# Designing a minibinder against palmitoyl-protein thioesterase 2

This site on palmitoyl-protein thioesterase 2 mixes aromatic and aliphatic side chains with aspartates, arginines and accessible backbone. A binder has to cover the greasy groups while finding partners for any polar ones it takes out of water.

Target sequence: MGSLWGLWALLWGLFWGVRCPPPTPPRPVIVVHGLLDSARDFGRLQEFIAESHPGTNVSVLDLFDRGQSLRPLWVQVEGFRRAVEPIMANAAGGVHLICYSQGGLICRALLCTMEQHNVHSFISLAAPQMGQYGDTQYLRWLFPRHMKSNLYRLCYTALGQGVSICNYWNDPHHRDLYLNSSDFLAPLNDERLHPNASGPPGATLQPGSRTCCASATSSSSGAPTTASSPHGSPGATPKTPRRP

Starting minibinder, 63 residues: PNYPSDEELADFTPADRAKLARFRRLFALAAADPSNEELWEQVQRNYQELYPILMEIRRRRRQ

This is the structural model for those sequences.
Amino acid sequence: MGSLWGLWALLWGLFWGVRCPPPTPPRPVIVVHGLLDSARDFGRLQEFIAESHPGTNVSVLDLFDRGQSLRPLWVQVEGFRRAVEPIMANAAGGVHLICYSQGGLICRALLCTMEQHNVHSFISLAAPQMGQYGDTQYLRWLFPRHMKSNLYRLCYTALGQGVSICNYWNDPHHRDLYLNSSDFLAPLNDERLHPNASGPPGATLQPGSRTCCASATSSSSGAPTTASSPHGSPGATPKTPRRP
Amino acid sequence: PNYPSDEELADFTPADRAKLARFRRLFALAAADPSNEELWEQVQRNYQELYPILMEIRRRRRQ
């Protein structure tokens, strides 16, 4: 547990610590946790930032933690939006956003759905930006059996989409069901909407979503050629849709 | 990680497994009624009973 956070804290310090010379206060940092995490799990990251950038205000948002992180992602996105807005409003120079795992998807959705924001930097750590497929350990909390090949039967229903994990489950063997059922990830990645090269790939729910897709990939700490998540191969890479 | 491996699950006592079964049951109910705040609060409370069990198992495995 501690060694992974120590590595991320070192990477964070290398990115920010050397480049902050002015006497003005550092930009506030907002942290969004992942699945089954809590704000308390980020104490080492907070300590590292405080040592590297004294006076930096770090807000690890204490929302939808632990079991609450299983709630629908659009519900979580709305709650996190309400929490970040006053922080952004009080930070004329902008904010930094660090988002871990499931939190990376929440943060990308925030950026896509806010008409205006002042996020200076967005760091997505280990986020399943193209979705998740695999026998991940969190499934063992939720189910008594290995569910990798069968979770699509639950997730690709209206009821299944009421659970955060299913909002980004991306079974490569059931891509048609994914495209028809995904309330969160397929729209966020513009995977089923009209192949309009001249318009925003539109999440009809999210005007201007073309910038959203580019924004998420440019800020990810993951490898440029693969999804930023170390979780298996999602069957879906966003493609420019062709016109019908 | 904040969730167990298969080896860690094998160390659960029968009482611990009963708590896990209750958590899974509440999660299924909440998933079927996702606007129900009370069900999500029950999921949360039951998860908070499981988390210390996992941390204790991890502590013992290091010894």

All structures and binding changes here are computed predictions, not measurements. Each step makes one or more swaps in the parent, the best design so far, and these are carried forward only where stated. Target residues are marked as such; all others belong to the binder.

## Step 1: N2L, A32G, L50G

N2, in the N-terminal loop, touches target L36 and hydrogen-bonds to target D37, D41 and W141. A32 in helix 2 grazes target L159, and L50 in helix 3 rests against target W141.

The variant is predicted to associate far less readily than the parent. It has no reliable placement, so lost hydrogen bonds and helices loosened by glycine are only possible causes.

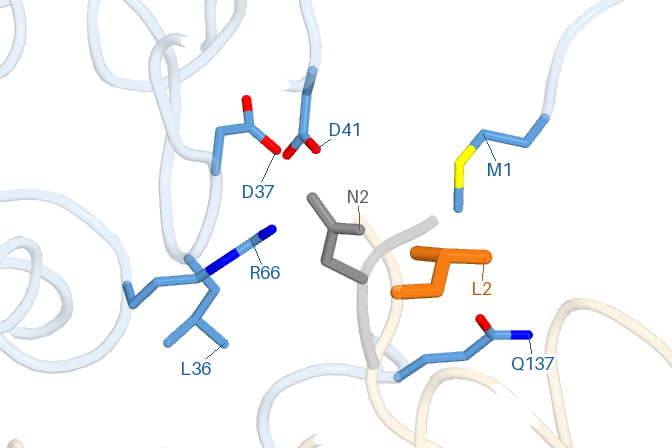
N2L overlaid on the parent's pose near target L36, D37 and D41, with the old side chain gray, the new one orange and target residues blue. Throughout, dashed lines are the polar contacts of just the one model drawn; the description keeps to bonds found in a majority of the models.

## Step 2: Y3I

Loop residue Y3 lies against target L36, Q137, Y138 and W141.

Predicted binding weakens relative to the parent. I3 keeps only target Y138, suggesting that its shape fits this patch poorly despite being hydrophobic.

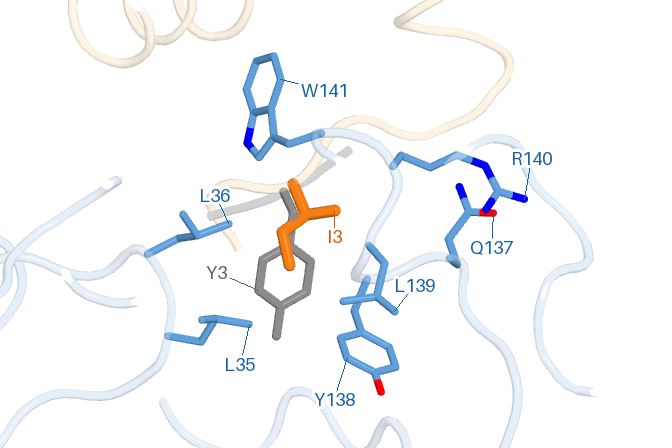
Y3I beside target L36, Q137, Y138 and W141.

## Step 3: F27Y, E37D, Y47D

F27 in helix 2 contacts target L70, L142 and V163. In helix 3, E37 forms a salt bridge with target R71, and Y47 spans target L36, R66, G67 and W141.

After these swaps, the binder is expected to hold the target far more loosely than the parent does. Y27 trades target L142 for F143, and D37 keeps the bridge. D47 gains a bridge to target R66 but leaves target L36 and W141. That lost nonpolar cover may matter, though the swaps are not separated here.

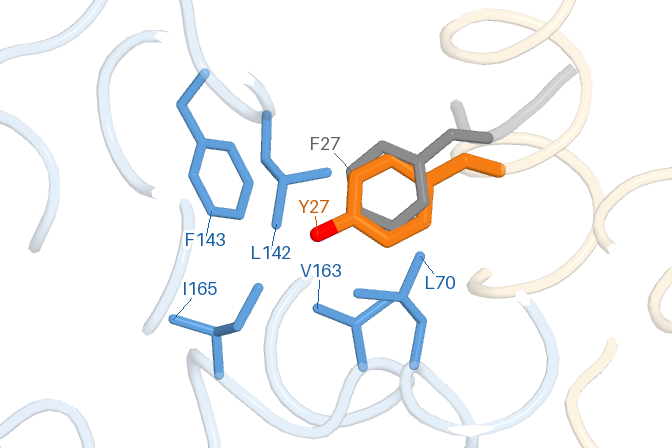
F27Y among target L70, L142, F143 and V163.

## Step 4: P4I, D6Q, Q44R

Loop residue P4 touches target W141, and D6 in helix 1 pairs with target R140. Q44 in helix 3 hydrogen-bonds to the backbone of target D65, G67 and Q68.

The modelled variant associates far less readily than the parent, and its position is uncertain. Arginine may be unable to copy glutamine's compact bonding pattern, but any of the swaps could contribute.

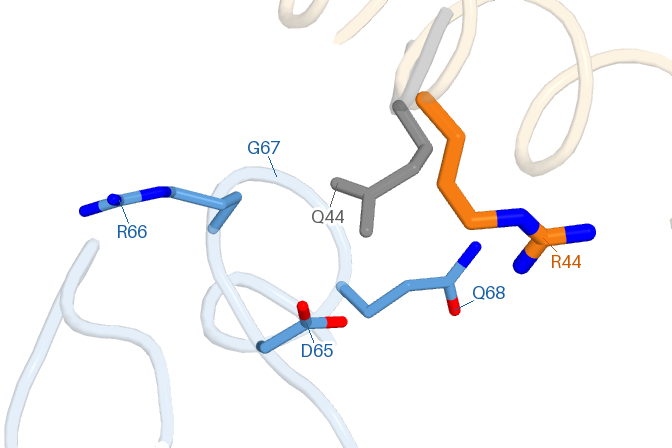
Q44R overlaid on the parent's pose near target D65, G67 and Q68.

## Step 5: L9E

L9 in helix 1 leans against target R140.

Computed binding is weaker than the parent's. E9 only brushes target R145, and binder F12 loses target W141. The new charge apparently finds no partner to make up for the lost packing.

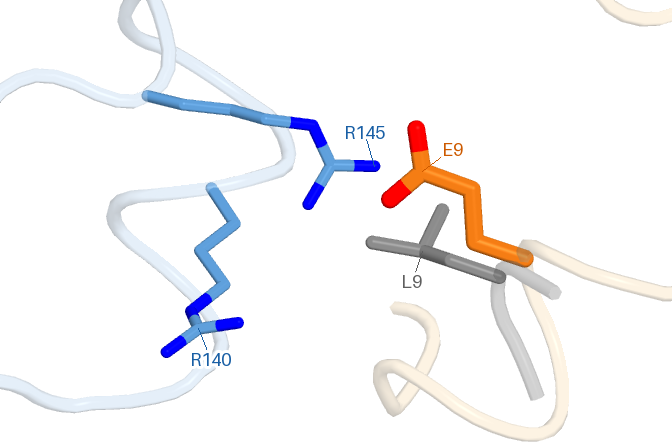
L9E with target R140 and R145.

## Step 6: F27Y, E37R, V43F

F27 sits among target L70, L142 and V163, E37 pairs with target R71, and V43 in helix 3 meets target G67.

The predicted hold is far looser than the parent's, with no dependable pose. R37 could repel target R71, and F43 could crowd the target backbone, but neither is tested alone.

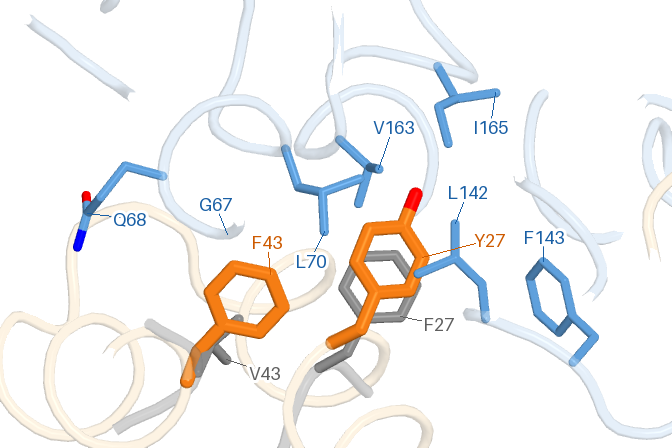
F27Y and V43F overlaid on the parent's pose near target G67, L70 and L142.

## Step 7: N2V

N2 bonds to target D37 and D41 and, through backbone, to target W141.

This variant is predicted to associate less readily than the parent. V2 merely skims target L36 and R66. Its side chain cannot donate hydrogen bonds to the two carboxylates, which likely explains the loss.

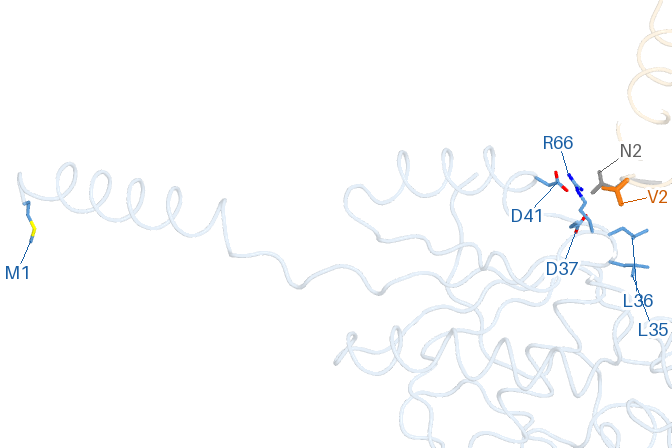
N2V near target L36, D37, D41 and R66.

## Step 8: Y51F

Y51 in helix 3 lies against target R66.

Predicted binding is essentially unchanged, and the parent stays. F51 makes the same contact, so the hydroxyl seems dispensable.

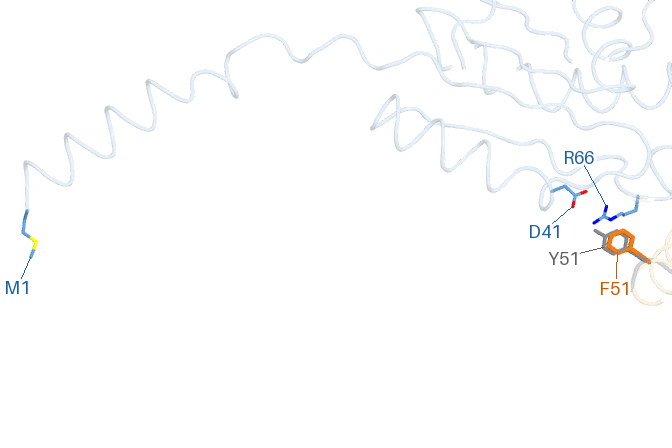
Y51F beside target D41 and R66.

## Step 9: R24V, Q44H, L54K

R24 in helix 2 bonds to the backbone of target R140, W141 and F143, as Q44 does to target D65, G67 and Q68. L54 in helix 3 touches target W141.

The binder is expected to hold on far more loosely than the parent, and no trustworthy pose emerges. Disturbing both backbone-bonding networks while putting a charge near the tryptophan plausibly costs too much.

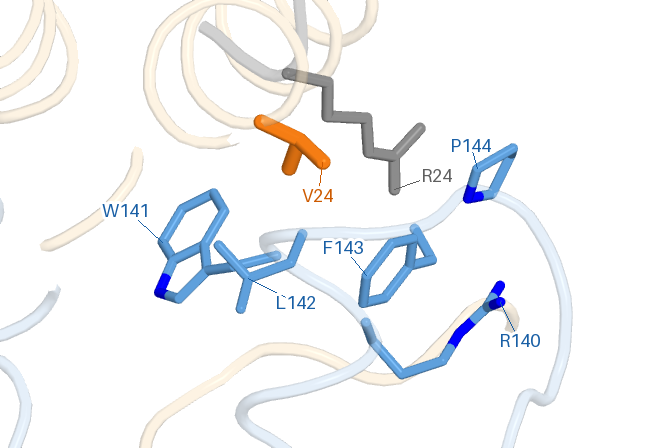
R24V overlaid on the parent's pose along target R140 to P144.

## Step 10: L9E, A31G, Y51F

L9 contacts target R140, A31 in helix 2 lightly touches target L159 and V163, and Y51 meets target R66.

The variant is predicted to associate more readily and becomes the parent, carrying all three swaps forward. E9 grazes target W141, G31 skims target A158, L159, G162 and V163, and F51 keeps target R66. Binder F27 adds target F143, while F12 loses target W141.

Alone, L9E is unfavorable and Y51F neutral. Glycine may let helix 2 settle closer, but A31G is never tried separately, so the gain belongs to the combination.

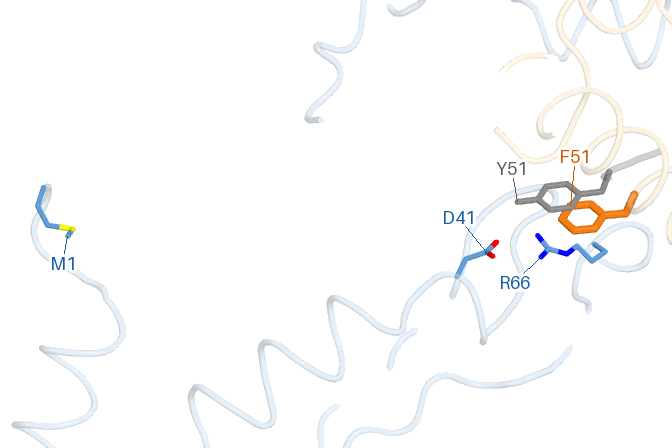
Y51F with target M1, D41 and R66.

## Step 11: Y3F, S5T, F23L

Y3 contacts target L36, Q137, Y138 and W141, and nearby S5 just reaches target Q137. F23 in helix 2 covers target W141 and L142.

Computed binding weakens greatly relative to the parent. F3 and T5 keep their predecessors' contacts, while L23 loses target L142. The missing ring at 23 or hydroxyl at 3 may matter, but the contacts hardly explain so large a drop.

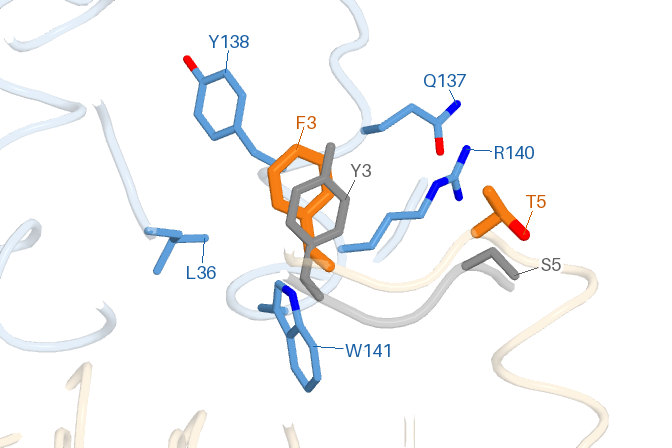
Y3F and S5T near target L36, Q137, Y138 and W141.

## Step 12: F27Y

F27 now touches target L70, L142, F143 and V163.

The modelled binder holds on about as tightly as the parent, which is retained. Y27 loses target F143 and V163 but hydrogen-bonds to the backbone of target L142, perhaps an even trade.

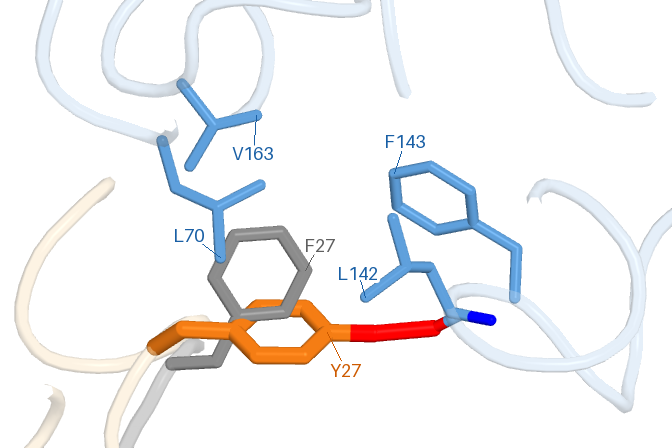
F27Y with target L70, L142, F143 and V163.

## Step 13: Y47L

Y47 reaches across target L36, R66, G67 and W141.

The variant is predicted to associate far less readily than the parent and cannot be placed reliably. Leucine, like the aspartate in step 3, probably lacks the reach and flat face needed to join these separate stretches of the target.

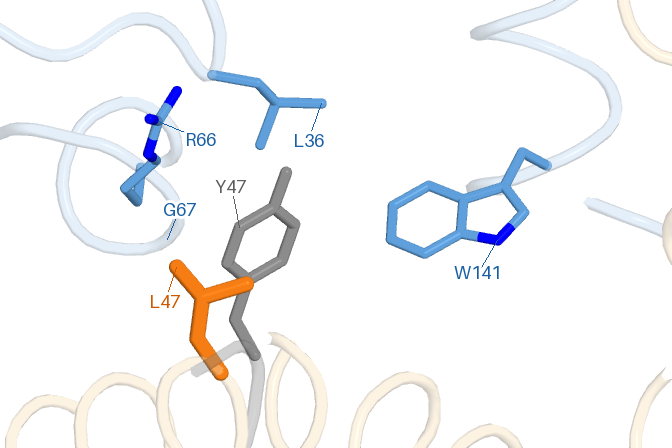
Y47L overlaid on the parent's pose among target L36, R66, G67 and W141.

## Step 14: Y3V

Y3 still rests against target L36, Q137, Y138 and W141.

Predicted binding improves, and Y3V joins the parent. V3 keeps all those partners except target L36 and adds a backbone hydrogen bond to target Q137. P1 now meets target Q137 and Y138, and N2 gains a backbone bond to target Y138.

A compact side chain seems to let the whole loop lie closer. Isoleucine may be just too large for this, although step 2 uses a different parent.

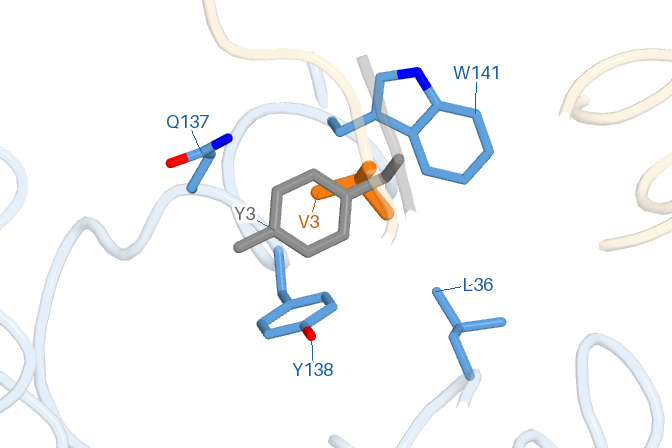
Y3V beside target L36, Q137, Y138 and W141.

## Step 15: P1I, R24M, E37V

Terminal P1 touches target Q137 and Y138. R24 now bonds to the backbone of target W141 and contacts target P144, while E37 pairs with target R71.

The expected hold is looser than the parent's. I1 keeps both contacts, but M24 offers only packing against target L142, and V37 scarcely reaches target R71. Losing the hydrogen bond and salt bridge is a likely cause, with their shares unknown.

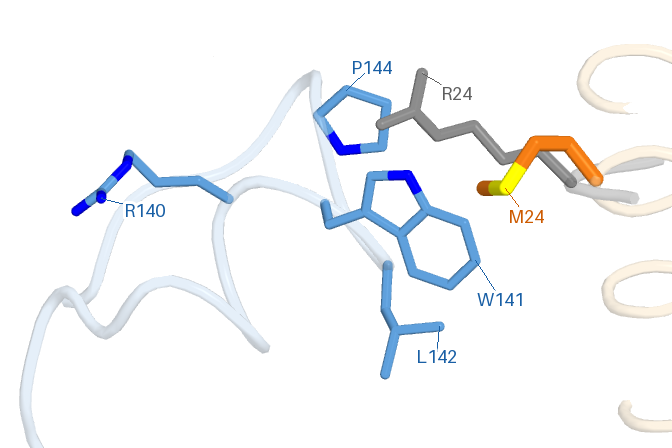
R24M near target W141, L142 and P144.

## Step 16: F27W

F27 occupies the patch formed by target L70, L142, F143 and V163.

The modelled variant associates less readily than the parent. W27 trades target F143 for L154 and bonds to the backbone of target L142, while distant P1 loses target Q137 and Y138. Since tyrosine is tolerated, the larger indole may be changing how the binder sits.

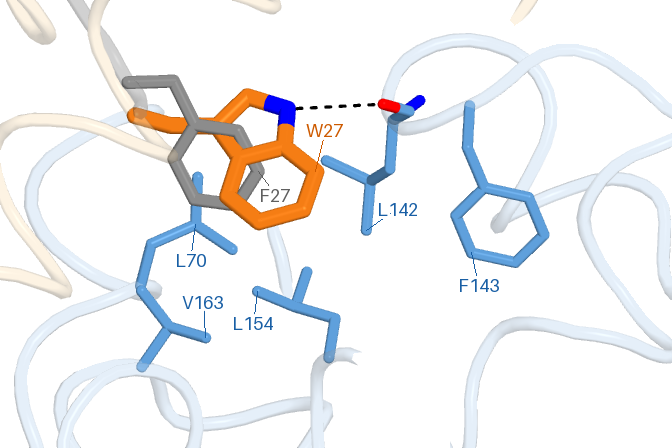
F27W among target L70, L142, F143, L154 and V163.

## Step 17: P4I

P4, in the N-terminal loop, rests on target W141.

Predicted binding weakens relative to the parent. The pose shifts, I4 only grazes target R145, and P1 leaves target Q137 and Y138. Proline's rigid ring probably helps keep the loop in register.

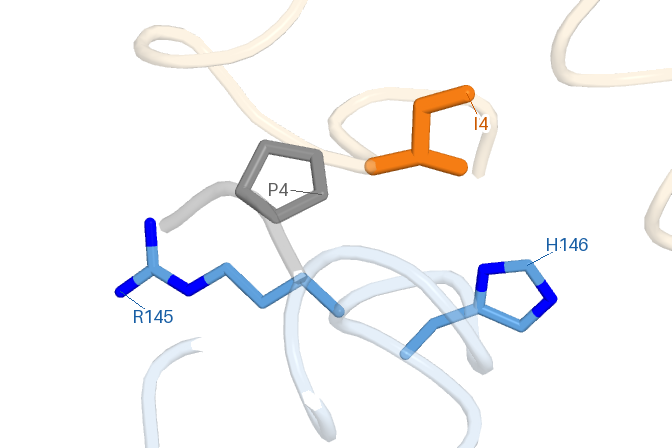
P4I near target R145 and H146, with the parent overlaid on the new pose.

## The resulting design

The best design comes from step 14 and carries Y3V, L9E, A31G and Y51F. It is predicted to bind far better than the start, with a confidently modelled interface.

Final sequence: PNVPSDEEEADFTPADRAKLARFRRLFALAGADPSNEELWEQVQRNYQELFPILMEIRRRRRQ

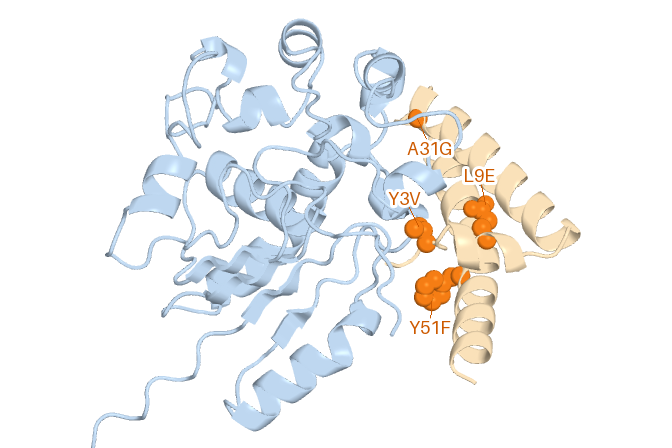
The final complex, with the target pale blue, the binder pale orange and side chains that differ from the start as orange spheres.

## What this target wants from a binder

The predictions favor nonpolar cover around target W141, supplied by V3, P4, L20, F23, Y47 and L50. Y47 is the most sensitive position tested alone and appears to need its large ring. The N-terminal loop does best with a hydrogen-bond donor at 2 for target D37 and D41, compact valine at 3 and proline at 4. Phenylalanine or tyrosine serves at 27 and 51, while E9 and G31 are supported only in combination with F51.

The favored designs also keep R24 and Q44 bonded to target backbone and an acid at 37 facing target R71, though that evidence comes from combined swaps. W40 contacts target Q68, L70 and R71 but is untested.

The predictions argue against shrinking Y47, making position 2 hydrophobic, putting isoleucine at 3 or 4, and enlarging 27 to tryptophan. A new local bond is no guarantee of better predicted binding when contacts elsewhere are lost.